Q: How can an antibody grip a small helical surface where greasy side chains lie among charged ones, so that covering the first risks stripping water from the second? The target is acyl carrier protein from Xanthocytophaga.

Its sequence: MSQILQQLREILKEHFLIQSSVVQPSKTFESDLGMSSLEFTELVVYLEDTYNIQLSDMDLSRVRNVRDLIWCVEQTVK

The starting antibody Fv: VH: QVQLQQSGAEVMKPGASVKISCKGTGYIFTFFVMEWVKQRPGHGLERIGEIGPRKGDSNYNEKFRGKATFTADKSSKTAYMQLSSLTSEDSAVYYCARLLTLRPILDYWGQGTSVTVSS VL: DVLMTQTPLSLPVSLGDQASISCRSSQSLLDSDGNTYLEWYLQKPGQSPKLLIYKVSNRFSGVPDRFSGSGSGTDFTLKISRVEAEDLGVYYCFQSGYDPPTFGGGTKLEIK

Predicted structure:
């Protein structure tokens, strides 16, 4: 959980210029973080490379907030 | 410009199988889930299911489990739906539609493929 | 599954009239993130469906401002302030907050 959140904050800051302080589990990628669908897909690619995993597109289609994405990563790395 | 181009109309016999194609151009094909929708006269719109072309994983409406099978070919930017064991209830217009991530809307639709099963 | 019920099934109008189409869901569409994932699509005669409204009230790109959506919880309305000939067709509501996503049965807007 907290390790994945910290990694996500680092990626969002470095590659998407989103400050870590606004990245909270309940925040939505679109409305709160201002990300487009294309930017979100790029974020997923960064996460997959970081953890050397393949996330399910079916699970990703239901992601709205930071907590949802963390859950997808947690289920996949287990 | 985003475009979803579907294969042409099919006239089929009961018990046969048919494969419908949907080619996506004007966007990064692997970045978006493809939905499949059935429309019979008098029955409105009915979701069949979806495929992620990046990994090939699929989710089906339980009503269509065993009836529909999804595949995708990343190199040709084409999604496919196969319908098996055709009956007259499968006679319909079938649409592919692109599902936008984060905002789960069907923003672009194919032109539709008519399947007619005649006995 | 979430049942989406549209009324009326057919709505005859004269050009220039205001039109109002209702959609009711079998359970609240309010998501835990505070959004309501309720969409409206229009299928014109001989065409595929096209998105009009997303998240209850947001017009999709290129949709005229005579279209407006409203509602909350289980009750939703699409209004057309002045019906034009290009607005004729079948309107579908759609919920995408619950699996499986489901369409309403449709409302045909036609000239009386």
């Amino acid at each position: 959980m907290s390790q994945i959140l910290q990694q996500l904050r680092e990626i969002l800051k470095e590659h998407f210029l989103i400050q870590s302080s606004v990245v909270q589990p309940s925040k939505t990628f679109e409305s709160d973080l201002g990300m487009s669908s294309l930017e979100f897909t790029e974020l997923v690619v960064y996460l997959e490379d970081t953890y050397n995993i393949q996330l399910s597109d079916m699970d990703l289609s239901r992601v709205r907030n930071v907590r949802d994405l963390i859950w997808c990563v947690e289920q996949t790395v287990k | 410009q985003v475009q979803l181009q579907q294969s042409g109309a099919e006239v089929m016999k009961p018990g046969a199988s048919v494969k419908i194609s949907c080619k996506g151009t004007g966007y990064i094909f692997t970045f978006f889930v493809m939905e499949w929708v059935k429309q019979r006269p008098g029955h409105g719109l009915e979701r069949i299911g979806e495929i992620g072309p990046r990994k090939g994983d699929s989710n089906y409406n339980e009503k269509f489990r065993g009836k529909a099978t999804f595949t995708a070919d990343k190199s040709s930017k084409t999604a496919y739906m196969q319908l098996s064991s055709l009956t007259s209830e499968d006679s319909a217009v079938y649409y592919c539609a692109r599902l936008l991530t984060l905002r789960p809307i069907l923003d672009y639709w194919g032109q539709g493929t008519s399947v007619t099963v005649s006995s | 599954d979430v049942l989406m019920t549209q009324t009326p099934l057919s709505l005859p109008v004269s050009l220039g009239d205001q039109a109002s189409i209702s959609c009711r869901s079998s359970q609240s569409l309010l998501d835990s993130d505070g959004n309501t994932y309720l969409e409206w699509y229009l299928q014109k005669p001989g065409q595929s469906p096209k998105l009009l409204i997303y998240k209850v009230s947001n017009r999709f790109s290129g949709v005229p401002d005579r279209f407006s959506g409203s509602g909350s919880g289980t009750d939703f309305t699409l209004k057309i302030s002045r019906v034009e000939a290009e607005d004729l067709g079948v309107y579908y509501c759609f919920q995408s907050g619950y699996d499986p996503p489901t369409f309403g049965g449709g409302t045909k807007l036609e000239i009386k």

A: The starting model uses both kinds of chemistry. Heavy chain (HC) L102 lies against target F29, E30 and F40, while HC R54 pairs with target E48 and D57, and light chain (LC) D99 with target R62. Numbering is sequential along each chain. All structures here, and all verdicts on whether binding rises, falls or holds, are computed rather than measured.

Q: Taking the best design so far as the baseline, what does HC P104F/LC D99P do?

A: It scores level with the baseline and is not kept. In CDR-H3, proline meets only target R64, whereas phenylalanine spreads along S61 to R64. LC P99 rests on target R62, but that arginine loses its salt bridges to LC D99 and HC E50. Gains and losses may cancel.

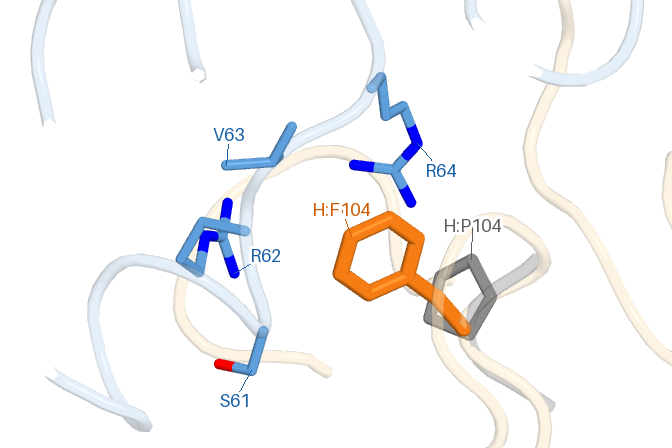
HC P104F beside target S61, R62, V63 and R64, with the old side chain gray, the new one orange and the target blue. The close-ups each come from a single predicted structure, whose polar contacts are dashed; the text goes by what most predictions agree on, which may be fewer bonds.

Q: And HC G52I?

A: It scores far below the baseline. This CDR-H2 glycine grazes target D57 and M58, and the variant has no reliable placement. There may be no room for a branched side chain.

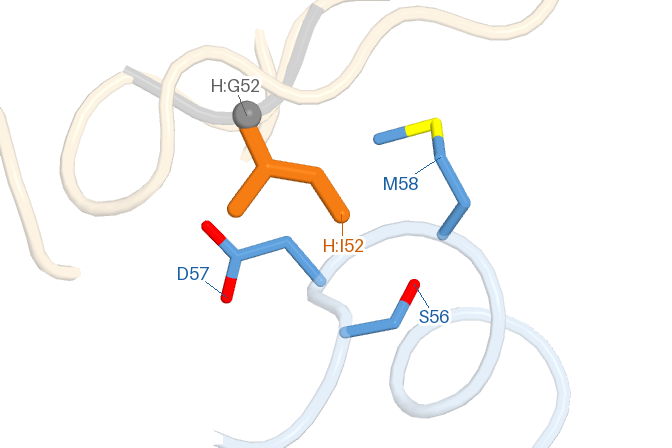
HC G52I, laid onto the earlier design's pose, near target S56, D57 and M58.

Q: What about HC L99S/L102F?

A: The pair is predicted to be severely damaging. In the baseline, HC L99 only brushes target S61, while HC L102 nestles against target F29, E30 and F40. The variant's pose is too uncertain to interpret, and neither change can be blamed separately.

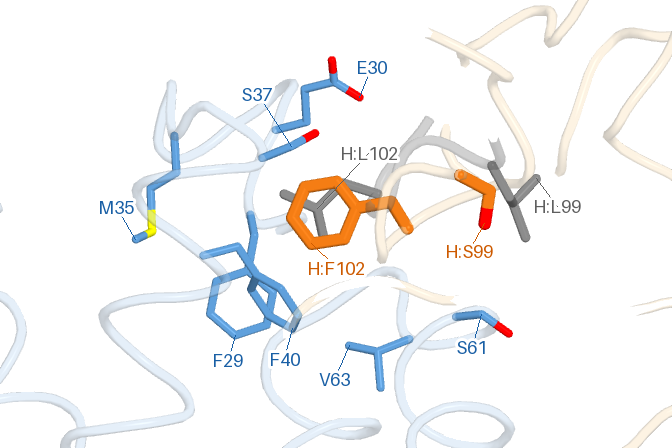
HC L99S/L102F with target residues including F29, E30, F40 and S61.

Q: How does HC R54Y/LC S96R fare?

A: It is far inferior by the score, with no dependable model of the complex. Tyrosine cannot reproduce the salt bridges from HC R54 to target E48 and D57. LC S96 lies near target R64, so an arginine there might be repelled. Either could contribute.

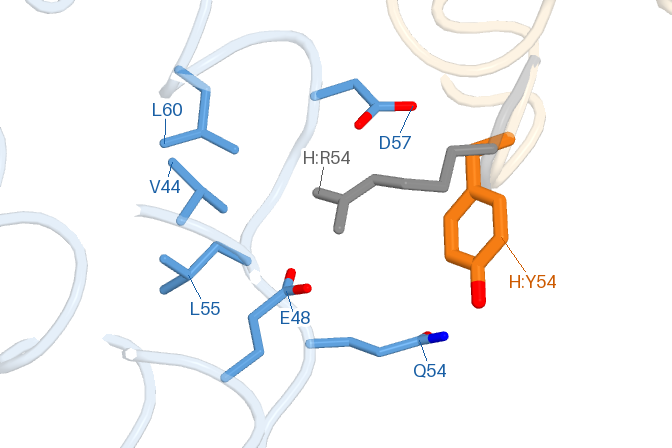
HC R54Y with target residues including E48, L55 and D57.

Q: What happens with HC L100I?

A: It is predicted to be tolerated, without gain, so the baseline stands. Leucine leans on target S37, which isoleucine hardly reaches, and the salt bridge from HC E50 to target R62 disappears. Neither contact appears decisive.

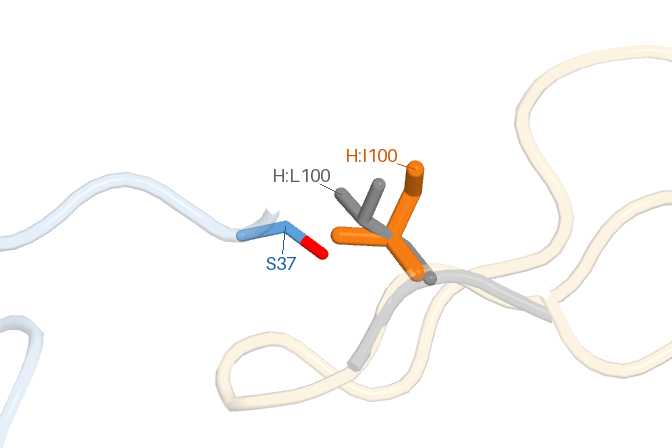
HC L100I next to target S37.

Q: And HC V33A?

A: It is expected to hurt. This CDR-H1 valine sits against target M58, and alanine nearly loses touch with it. The shorter side chain probably leaves the hydrophobic methionine less well covered.

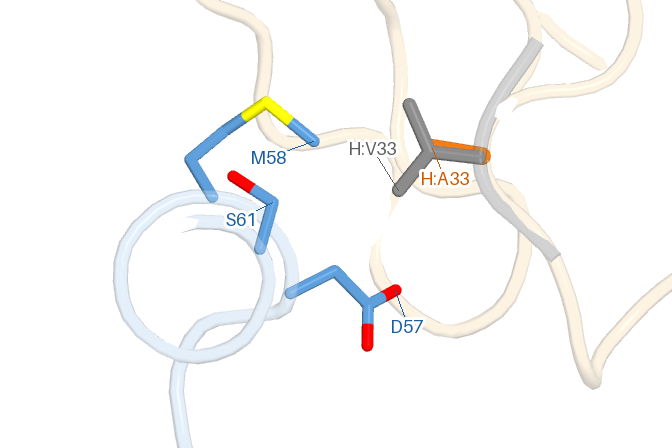
HC V33A with target D57, M58 and S61.

Q: What comes of HC I51Y/S58Y?

A: It scores about the same and is set aside. Both CDR-H2 positions merely skim target M58, before and after, so the rings seem to add little to the interface.

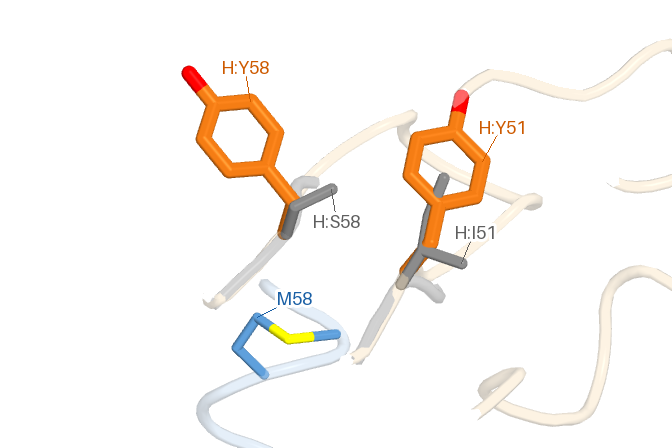
HC I51Y/S58Y near target M58.

Q: What about HC P104F alone?

A: It is superior by the score and becomes the baseline. Proline's contact with target R64 gives way to a ring against target R62, and LC K55 gains a hydrogen bond to target S31. An aromatic face can suit arginine's flat, charged end. The comparison suggests that LC D99P offset this benefit earlier.

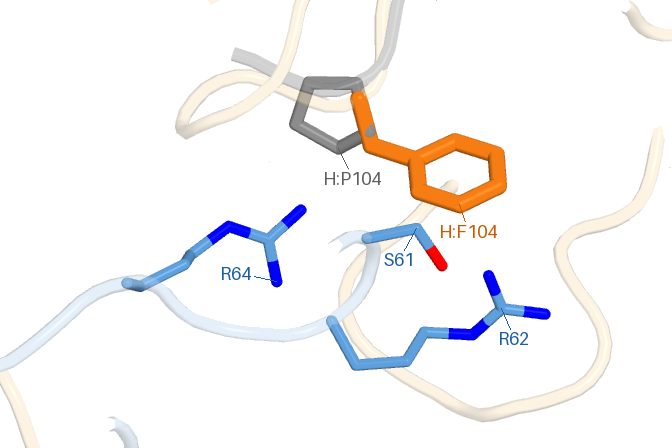
HC P104F with target S61, R62 and R64.

Q: On that baseline, what does HC L102F do?

A: It is expected to hurt greatly. Phenylalanine meets target F29, E30 and F40 just as leucine does, and HC V33 gains contact with target D57. However, the backbone hydrogen bond from HC T101 to target S37 goes, as does the bond from LC K55 to target S31. The larger ring may push neighboring groups out of position.

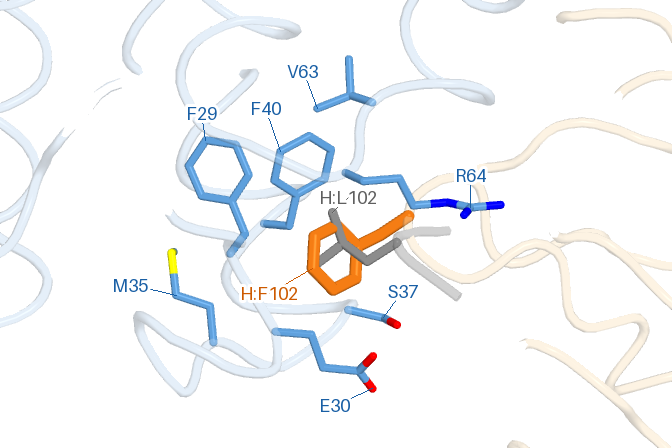
HC L102F among target residues including F29, E30, S37 and F40.

Q: And HC L102A?

A: It scores far below the baseline. Alanine still reaches target F40 but gives up F29 and E30. Taken with the phenylalanine result, this suggests a site that is selective for leucine's size and shape.

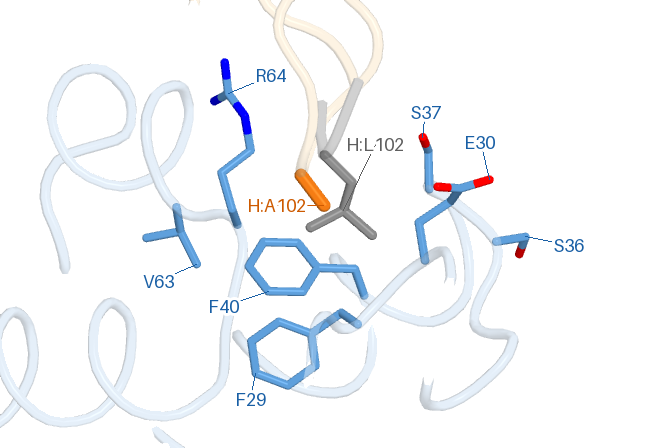
HC L102A with target residues including F29, E30 and F40.

Q: How about HC R54H/R103K?

A: This variant is far inferior by the score. HC K103 preserves the salt bridge to target E30, though not arginine's close packing. HC H54 hydrogen-bonds to target D57 through its backbone, but the salt bridges to target E48 and D57 vanish, and hydrogen bonds shift elsewhere. A shorter, mostly neutral histidine is the likelier cause, although the changes are not separated.

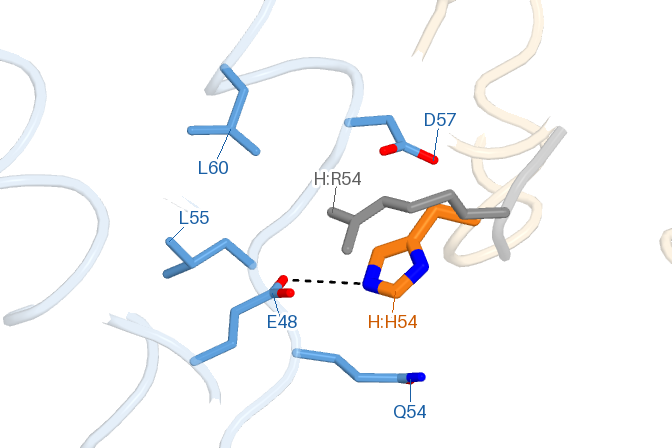
HC R54H with target residues including E48, L55 and D57.

Q: What is the result of HC P53G/L102G?

A: It is predicted to be highly damaging, and no trustworthy pose emerges. HC P53 has no consistent target contact, but may stiffen CDR-H2. Glycine at HC 102 removes the side chain facing target F29, E30 and F40, which could be enough, judging by alanine.

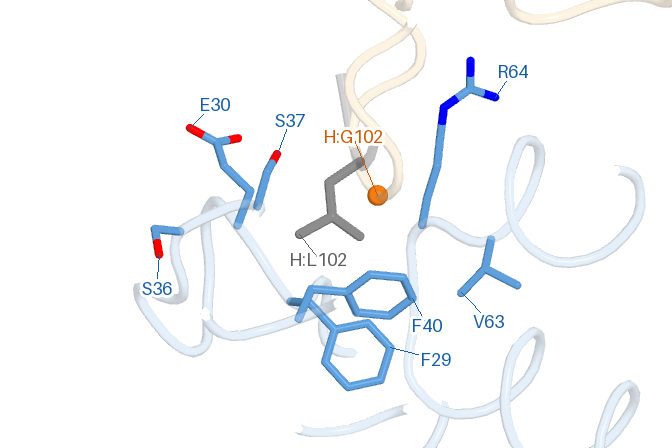
HC L102G with target residues including F29, E30 and F40.

Q: And HC K55E?

A: It scores below the baseline. Lysine lies along target Q54 and hydrogen-bonds to the target L55 backbone. Glutamate stays against target Q54 and bonds to it instead, while nearby contacts with target D57 rearrange. Added negative charge plausibly sits poorly near target E48 and D57.

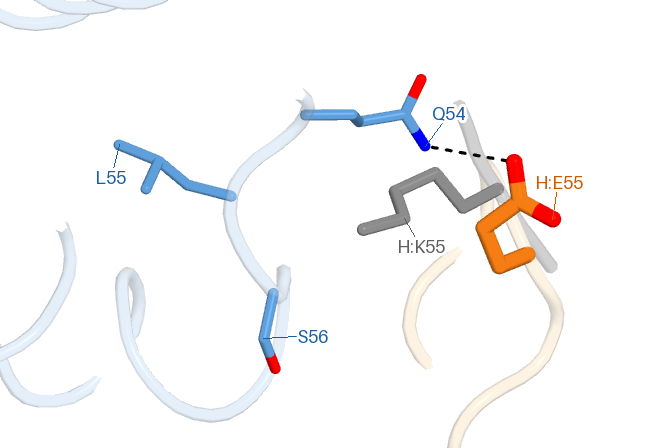
HC K55E beside target Q54, L55 and S56.

Q: What does HC T101N do?

A: It is expected to help and is carried forward. Asparagine retains the backbone hydrogen bond to target S37 and adds contact with target F40, while LC N35 gains a hydrogen bond to target S31. Its longer reach may let CDR-H3 fit more closely.

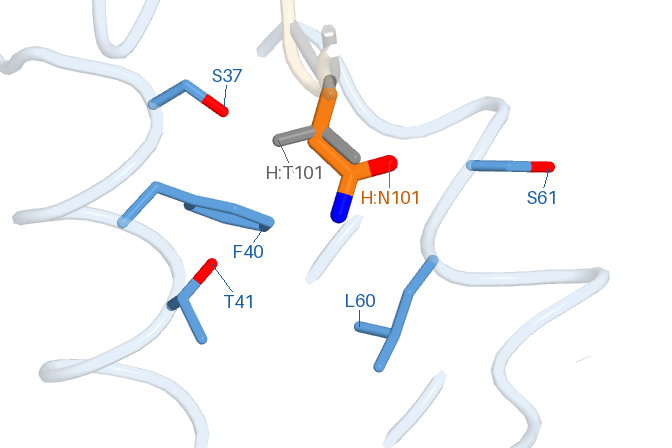
HC T101N with target residues including S37, F40 and T41.

Q: How does HC K55Y/L99Y fare?

A: It is predicted to be advantageous, and both changes join the baseline. HC Y55 stays against target Q54, giving up lysine's hydrogen bond to that backbone, and now touches and hydrogen-bonds to target E48. HC Y99 turns a glancing contact with target S61 into a close one, with a hydrogen bond to its backbone. Tyrosine's combination of ring and hydroxyl may suit both spots, but neither change can take the credit alone.

Elsewhere, HC E50 trades its salt bridge with target R62 for a hydrogen bond to target S61. Target R64 loses a bond to the HC L102 backbone but gains contact with HC F104 and LC D31.

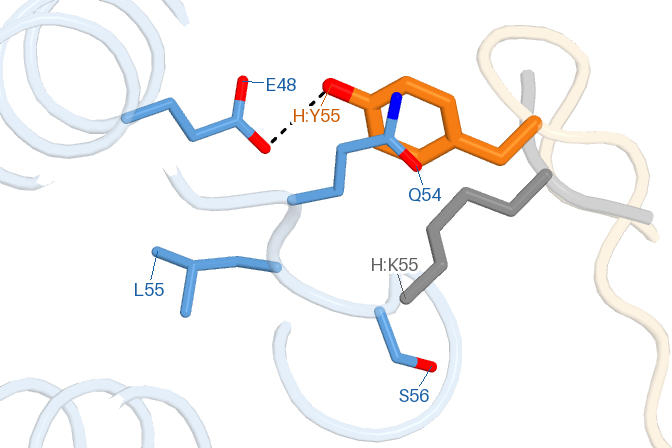
HC K55Y with target E48, Q54, L55 and S56.

Q: And HC I28F?

A: It scores on a par with the baseline and is not retained. This CDR-H1 isoleucine makes no lasting target contact, and phenylalanine only just reaches target L38, probably too lightly to matter.

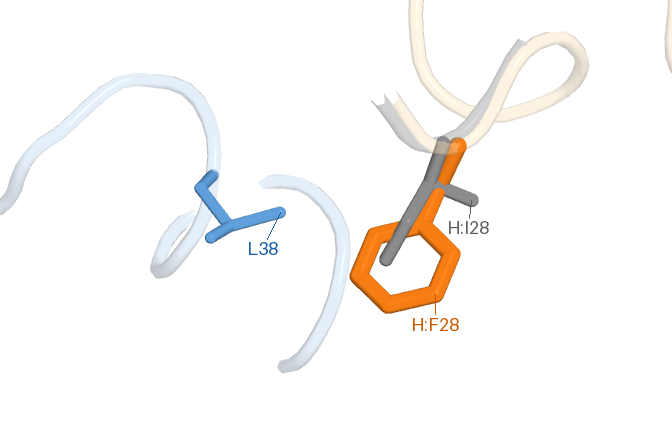
HC I28F near target L38.

Q: Which design is best overall?

A: The one carrying HC K55Y/L99Y/T101N/P104F, with LC unchanged. It scores far above the start, and its interface is predicted with confidence.

Its sequence: VH: QVQLQQSGAEVMKPGASVKISCKGTGYIFTFFVMEWVKQRPGHGLERIGEIGPRYGDSNYNEKFRGKATFTADKSSKTAYMQLSSLTSEDSAVYYCARYLNLRFILDYWGQGTSVTVSS VL: DVLMTQTPLSLPVSLGDQASISCRSSQSLLDSDGNTYLEWYLQKPGQSPKLLIYKVSNRFSGVPDRFSGSGSGTDFTLKISRVEAEDLGVYYCFQSGYDPPTFGGGTKLEIK

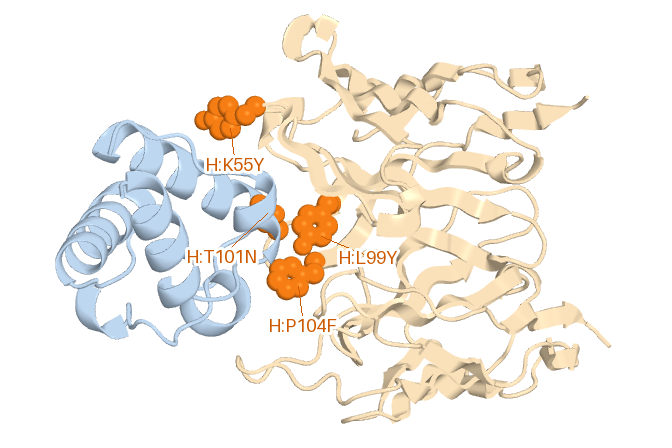
The whole final complex, with the target pale blue, the binder pale orange and side chains that differ from the start as orange spheres.

Q: What does this target want from a binder?

A: The predictions favor well-fitted hydrophobic side chains surrounded by matched polar ones. The clearest preference is leucine at HC 102, against target F29, E30 and F40, followed by valine over alanine at HC 33, against target M58. Arginine at HC 54 appears to suit target E48 and D57, though that evidence comes from paired changes.

They also favor asparagine at HC 101 beside target F40, phenylalanine at HC 104 against target R62 and R64, and tyrosines at HC 55 and 99, taken together, bonding to target E48 and S61. They argue against enlarging or shrinking HC L102, crowding HC 52 with isoleucine, or placing an acid at HC 55. Aromatic rings that only graze the target bring no predicted gain.